Antibody variants against a plant PH domain

The target is the PH domain of Arabidopsis thaliana PH, RCC1 and FYVE domains-containing protein 1.

Target sequence: KKGTQLLKYGRKGKPKFYPFRLSSDEKSLIWISSSGEKRLKLASVSKIVPGQRTAVFQRYLRPEKDYLSFSLLYNGKKKSLDLICKDKVEAEIWIGGLKTLI

Starting antibody Fv, numbered sequentially along each chain: VH: QVQLVQSGAEVKKPGASVKVSCKASGYTSTDGGVNWVRQAPGQGLEWMGWIHPRNGITDYAQKVQGRVTMTADTSTSTAYMDLRSLRSDDTAVYYCARDRAIDQILIMTVWGQGTTVTVSS VL: DIVMTQTPLSLSVTPGQPASISCKSSQSVTDSFGVTFLYWYLQKPGQPPQLLIYEGSERASGVPDRFSGSGSGTDFTLKISRVEAEDVGIYYCMQIIQFPYTFGQGTKVEIK

Predicted starting complex, target first:
């Protein structure tokens, strides 16, 4: 399954687009970074937070994109994966789908 | 350990302006914005607005929109709230409150000691 | 603006007895994904507010377990199971689901 381009915020550097997809068993979120394939086990995600509410997002706040933004809190809420979708349709599909799987 | 130190008490006449400062000291984090909250004598807390120090984005409460300017100087770790065209009902204690992450979500957790602003003729 | 309504506005409690404070919002402060943006603060006499409860029900660091928060959507409750002298002050609920952030009117808790 081809990845969907999502804007990912990191703790350092500017946000960048990466292809995101679900694993075939739908237990992991997968994306391809410049350093290779990355995985997040959905079972480790404790919360989906809509909007740009995390410190990671606040490094490059884009209020006009807030309605397309969400965070996955994982590893006991110690880490966040902070993402912006390209449009509202993508946001509804991703957030809704992830909420079902989590 | 983060502390917020606010400027001293002010006495002003109606129509004047006041500028309150809020300096972060000690071990600091730049994770979130600075809120300003005021409390008139014997009254509850009223949120006035918020500024993100790094990018200068602000949001102001409607009651003070047009009379308030919030700014920040990251080189001195200081936020400012400038309230113009003062009225007697602006008499209050003014607090700055810094957002910090709890379980990754930013929330007002560190508060300054407050600055009393008295507006009287 | 979201209006936050607290009841009662004043509460006089015998030491060791329970206290309960209600906070109702004019619209939901729990979003469609179940995240509750409702917070409780205590302002002790002469002090700035301090965070007690975050996300409706979670105790902030250092807050005794006699404090508990519950509720969702528009109806929230802060309970103190056994009130102590150090609990005197004004309790505020607050929402951050949207700007402007808004507080309840406050509930003053006193010891009889």
């Amino acid at each position: 399954k081809k990845g969907t381009q999502l804007l990912k915020y990191g703790r350092k550097g500017k946000p960048k687009f990466y292809p995101f997809r679900l694993s075939s068993d739908e237990k992991s979120l997968i994306w391809i970074s410049s350093s290779g394939e990355k995985r997040l086990k959905l079972a480790s995600v404790s919360k989906i937070v809509p909007g740009q509410r995390t410190a990671v997002f606040q490094r490059y706040l884009r209020p006009e994109k807030d309605y397309l933004s969400f965070s996955l809190l994982y590893n006991g809420k110690k880490k966040s994966l902070d993402l912006i979708c390209k449009d509202k349709v993508e946001a509804e599909i991703w957030i809704g789908g992830l909420k079902t799987l989590i | 350990q983060v502390q917020l130190v606010q400027s001293g008490a002010e006495v002003k006449k109606p129509g004047a302006s006041v500028k309150v400062s809020c300096k972060a000291s000690g071990y600091t984090s730049t994770d979130g914005g600075v809120n300003w909250v005021r409390q008139a004598p014997g009254q509850g807390l009223e949120w006035m607005g918020w500024i993100h120090p790094r990018n200068g984005i602000t949001d102001y409460a409607q009651k003070v929109q047009g009379r308030v300017t919030m700014t920040a100087d990251t080189s001195t770790s200081t936020a400012y709230m400038d309230l113009r065209s003062l009225r007697s009902d602006d008499t209050a204690v003014y607090y700055c409150a810094r957002d910090r992450a709890i379980d990754q979500i930013l929330i007002m957790t560190v508060w300054g000691q407050g600055t009393t602003v008295t507006v009287s003729s | 603006d979201i209006v936050m309504t607290q009841t009662p506005l004043s509460l006089s409690v015998t030491p060791g007895q329970p206290a309960s404070i209600s906070c109702k919002s004019s619209q939901s402060v729990t979003d469609s994904f179940g995240v509750t943006f409702l917070y409780w603060y205590l302002q002790k006499p002469g002090q700035p507010p301090q965070l007690l409860i975050y996300e409706g029900s979670e105790r902030a660091s250092g807050v005794p377990d006699r404090f508990s928060g519950s509720g969702s959507g528009t109806d929230f409750t802060l309970k103190i199971s056994r009130v102590e002298a150090e609990d005197v002050g004004i309790y505020y609920c607050m929402q951050i689901i949207q700007f402007p952030y808004t507080f309840g009117q406050g509930t003053k808790v006193e010891i009889k």

All structures and binding effects here are computed predictions, not measurements.

What does heavy-chain Q104N with light-chain D31N+F37L do to the starting design, the first parent? Q104 lies against target L73 and K79 and hydrogen-bonds to the backbone of K77 and K78; D31 touches target P50, and F37 target R53.

Prediction: The mutant binds far more weakly, with no reliable placement on the target. The shorter asparagine may fall short of its partners, but any of the three mutations could be responsible.

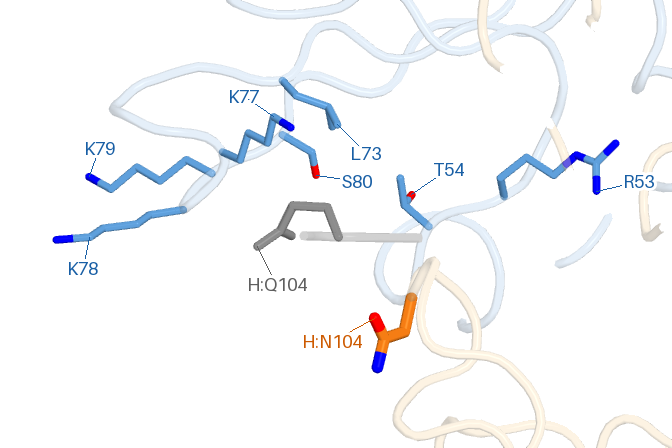
Heavy-chain Q104N overlaid on the parent's pose, with the old side chain gray, the new orange, and target residues including L73 and K79 blue. Here and below, any dashes link polar atoms that lie close in one sampled model; the text follows the consensus of the predictions, so the two can differ.

What about light-chain I97D, where the isoleucine's backbone hydrogen-bonds to target R53?

Prediction: Much weaker binding is expected, and no convincing complex emerges. Aspartate offers the same backbone, so that contact does not explain the loss.

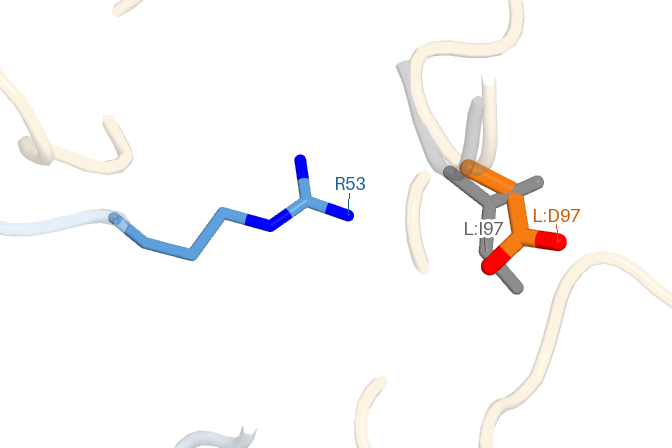
Light-chain I97D superimposed on the parent's pose, beside target R53.

How does light-chain D31F+F37L+I97V fare? D31 rests on target P50, while F37 and the backbone of I97 meet target R53.

Prediction: This mutant is also predicted to bind far more weakly, its position uncertain. It shares F37L with the first mutant, hinting that R53 favors an aromatic neighbor, though neither isolates that mutation.

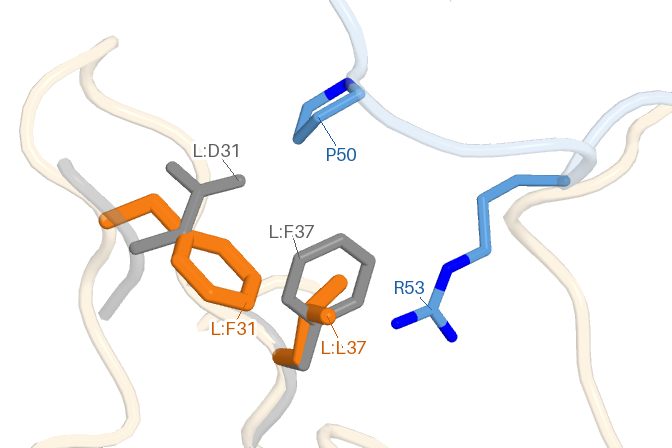
Light-chain D31F+F37L overlaid on the parent's pose, with target P50 and R53.

What follows from heavy-chain R100E with light-chain F33W+Q98R? F33 touches target P50, I95 and K99, its backbone hydrogen-bonding to K99; the other two make no lasting target contact.

Prediction: The mutant binds more tightly and becomes the parent. W33 keeps the same packing partners without the hydrogen bond, while E100 and R98 remain unengaged. The larger ring may cover this nonpolar patch better, but the credit cannot be divided.

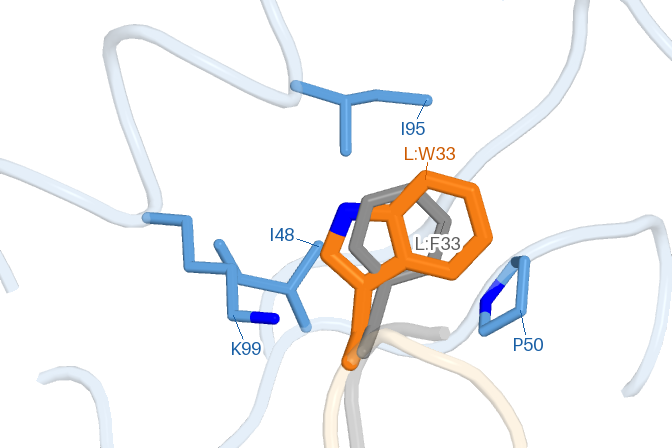
Light-chain F33W among target I48, P50, I95 and K99.

How does heavy-chain H52R+D103S+Q104V compare? H52 touches and hydrogen-bonds to target Q58, D103 meets target K77, and Q104 engages target L73 and K77 through K79.

Prediction: Modelled binding is far weaker, without a dependable bound structure. Valine cannot make glutamine's side-chain hydrogen bonds, and arginine may crowd Q58; either could contribute.

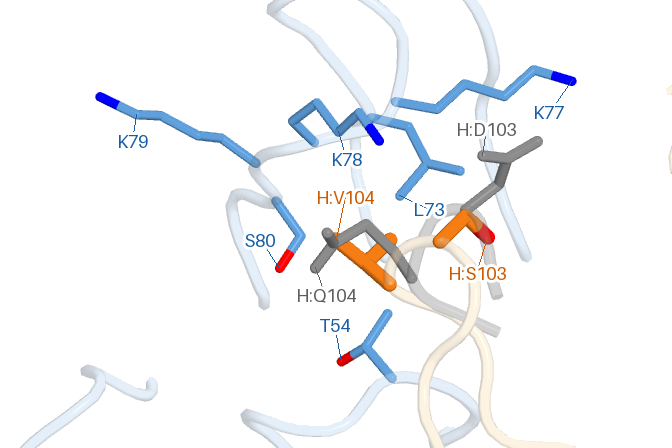
Heavy-chain D103S+Q104V near target L73, K77, K78 and K79.

What happens with light-chain W33F+F37W+I96D? W33 covers target P50, I95 and K99, while F37 and the backbone of I96 contact target R53.

Prediction: The combination binds far more weakly and has no trustworthy orientation. Shrinking the ring at position 33 may cost packing, but the accompanying mutations obscure the cause.

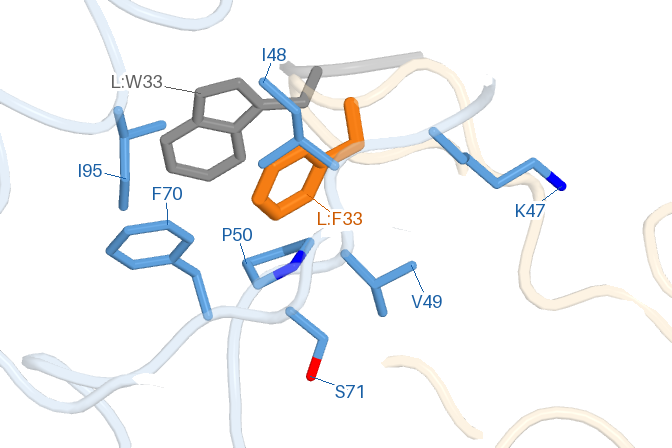
Light-chain W33F placed on the parent's pose, near target I48, P50 and I95.

Does heavy-chain I57V alter binding, given that the isoleucine sits against target L61 and P63?

Prediction: Binding is about the same, and the parent stays. Valine reaches both residues, suggesting that the extra methylene is dispensable on this hydrophobic surface.

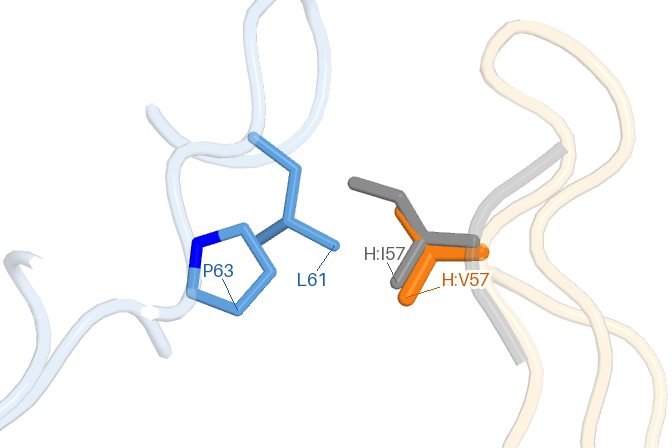
Heavy-chain I57V beside target L61 and P63.

What comes of heavy-chain Q104R with light-chain V35D+R98N? Q104 engages target L73 and K77 through K79, V35 leans on target K47, and R98 has no persistent target partner.

Prediction: The mutant is expected to bind much more weakly and cannot be placed with confidence. Arginine may suit this lysine-rich site poorly in both size and charge, although its effect is not isolated.

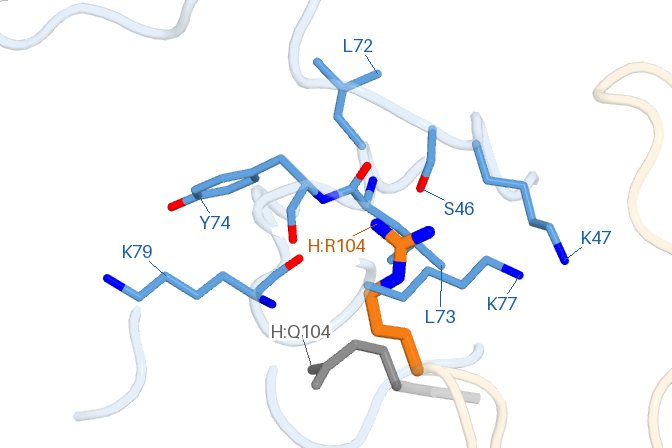
Heavy-chain Q104R overlaid on the parent's pose, near target K47, L73, K77 and K79.

What does light-chain S32D do where the serine's backbone hydrogen-bonds to target K99?

Prediction: Computed binding is essentially unchanged, and serine is retained. Aspartate keeps the backbone bond but forms no salt bridge with the lysine, so its charge apparently adds little.

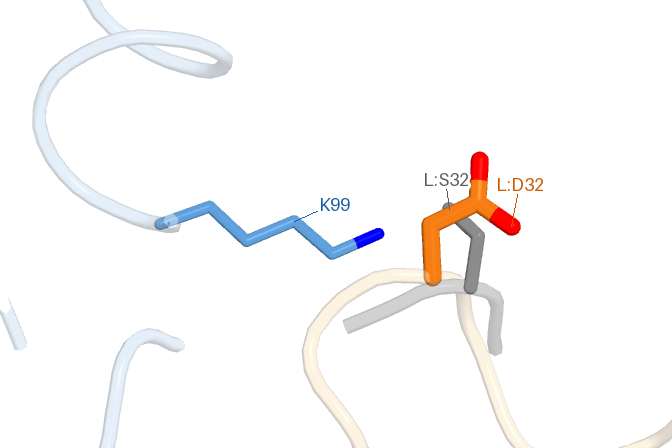
Light-chain S32D beside target K99.

How does heavy-chain R54K+I57V with light-chain R98E perform? R54 lies near the like-charged target R59, I57 touches target L61 and P63, and R98 makes no sustained contact.

Prediction: It binds more weakly than the parent. K54 grazes target R59, E98 grazes target R53, V57 keeps its partners, and light-chain W33 gains target I48. Since I57V alone is neutral, the other mutations or their combination are likelier causes.

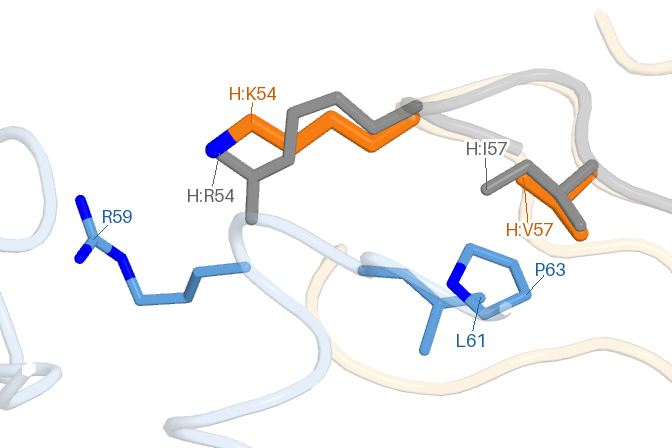
Heavy-chain R54K+I57V with target R59, L61 and P63.

What is the effect of light-chain I96D alone, at a residue whose backbone hydrogen-bonds to target R53?

Prediction: The mutant binds about as tightly as the parent and is not carried forward. Aspartate keeps the bond and adds a salt bridge to R53. Losses elsewhere may offset this: although some packing is gained, heavy-chain Q104 loses its bond to target K77, and light-chain V35 leaves target K47.

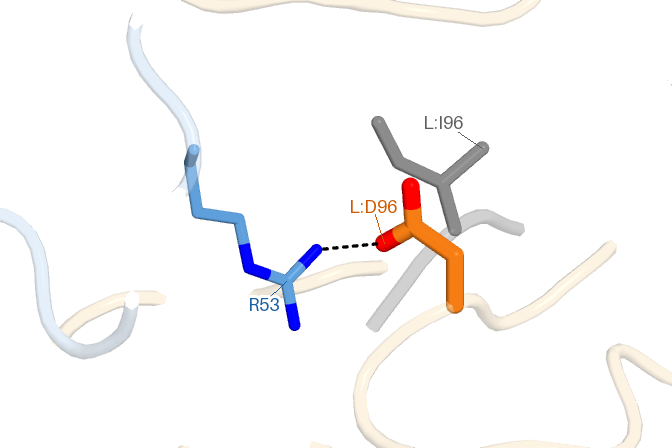
Light-chain I96D beside target R53.

And light-chain F37W alone, where phenylalanine lies against target R53?

Prediction: Tighter binding is computed, making this the parent. Tryptophan spans target V49 and R53, while heavy-chain H52, Q104 and I105 gain contacts with target L61, A55 and L73, respectively. The broader ring probably fills the site better. The earlier loss with light-chain W33F+F37W+I96D thus seems to reflect W33F or interference among the mutations.

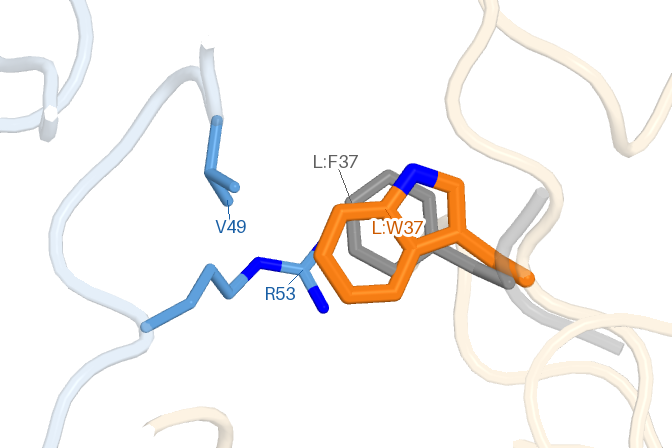
Light-chain F37W with target V49 and R53.

Where does heavy-chain D31R+N55D with light-chain D31L stand? The original contacts are all faint: heavy-chain D31 with target A55, Q58 and R59, N55 with target L61, and light-chain D31 with target P50.

Prediction: Binding is far weaker. The leucine settles on P50 and D55 still brushes L61, but R31 has no stable contact. Heavy-chain H52 loses a hydrogen bond to target Q58, and light-chain V35 loses target K47. Repulsion between the new arginine and target R59 is one possible cause.

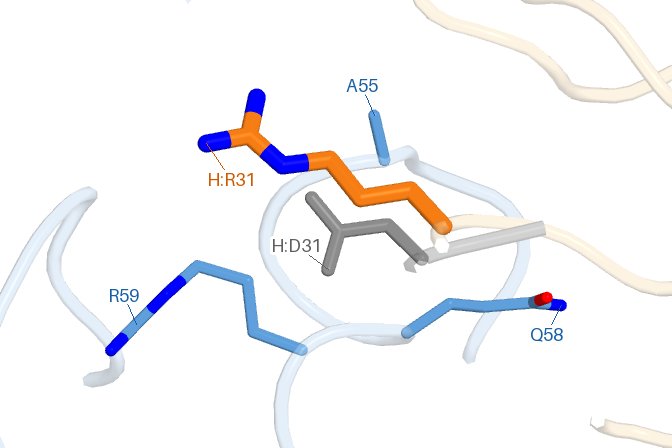
Heavy-chain D31R near target A55, Q58 and R59.

What results from light-chain V35E, where valine rests against target K47?

Prediction: The mutant is predicted to bind more weakly, although glutamate keeps that packing and adds a salt bridge to K47. The ion pair may not repay the cost of stripping water from the charges and ordering a flexible side chain.

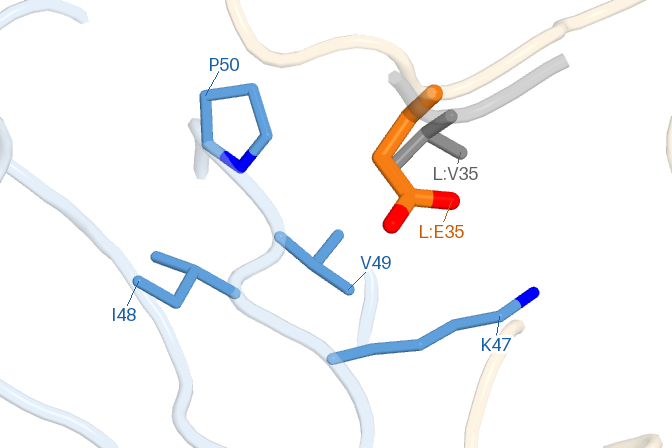
Light-chain V35E beside target K47, I48, V49 and P50.

How does heavy-chain N55Q turn out, given that the asparagine only skims target L61?

Prediction: It binds more tightly and takes over as the parent. Glutamine lies against target Y60 and L61 and hydrogen-bonds to the L61 backbone. One more methylene plausibly brings the amide within reach.

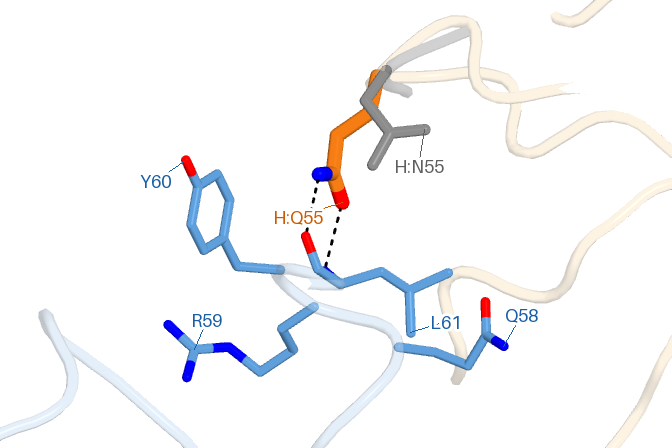
Heavy-chain N55Q with target Q58, R59, Y60 and L61.

What does heavy-chain Q104A do? Glutamine contacts target L73, K78 and K79, bonds to the backbone of K77 and K78, and shares a backbone-to-backbone bond with target A55.

Prediction: Weaker binding is expected, so glutamine stays. Alanine's backbone bonds to A55 and K77, but the packing and the K78 bond disappear. This isolated mutation suggests that the glutamine side chain itself contributes.

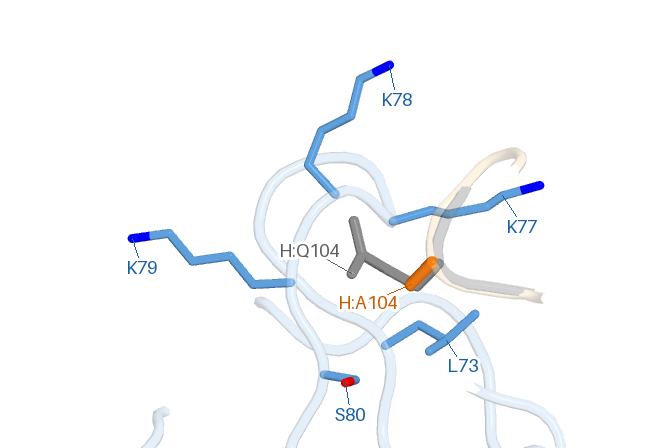
Heavy-chain Q104A near target L73, K77, K78 and K79.

The best design carries heavy-chain N55Q+R100E and light-chain F33W+F37W+Q98R, and is predicted to bind far more tightly than the start.

Final sequence: VH: QVQLVQSGAEVKKPGASVKVSCKASGYTSTDGGVNWVRQAPGQGLEWMGWIHPRQGITDYAQKVQGRVTMTADTSTSTAYMDLRSLRSDDTAVYYCARDEAIDQILIMTVWGQGTTVTVSS VL: DIVMTQTPLSLSVTPGQPASISCKSSQSVTDSWGVTWLYWYLQKPGQPPQLLIYEGSERASGVPDRFSGSGSGTDFTLKISRVEAEDVGIYYCMQIIRFPYTFGQGTKVEIK

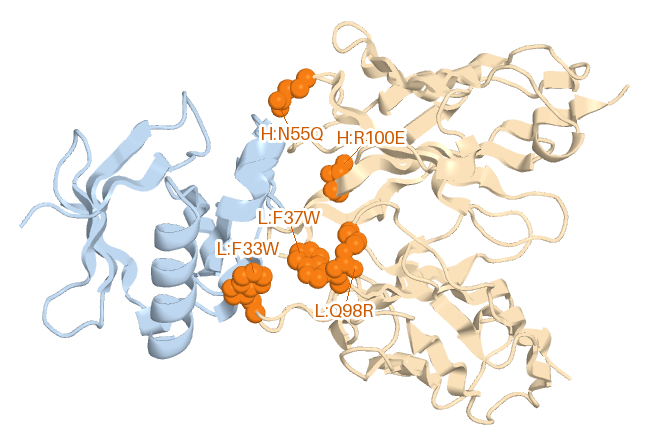
The whole final complex, with the target pale blue, the antibody pale orange, and side chains that differ from the start as orange spheres.

In the heavy chain, the predictions favor long, neutral amides that both pack and reach the target's backbone: Q104 at target L73 and K77 through K79, and Q55 at target Y60 and L61. Nonpolar heavy-chain I105 covers target V49 and L73, and L106 covers target T54, A55 and Q58, though neither is varied. Heavy-chain W50 and H52 flank target L61, and position 57 accepts isoleucine or valine.

In the light chain, they favor broad aromatic rings: W37 over target V49 and R53 and, less certainly because it is never isolated, W33 over target P50, I95 and K99. Light-chain V35 and E55 meet target K47, while the backbones of S32, I96 and I97 hold target K99 or R53.

The predictions argue against shortening heavy-chain Q104 and against adding acids simply because the target surface is basic. As single light-chain mutations, S32D and I96D bring no computed gain, V35E weakens predicted binding, and I97D weakens it greatly. Close packing and well-placed hydrogen bonds appear to serve this target better than extra salt bridges.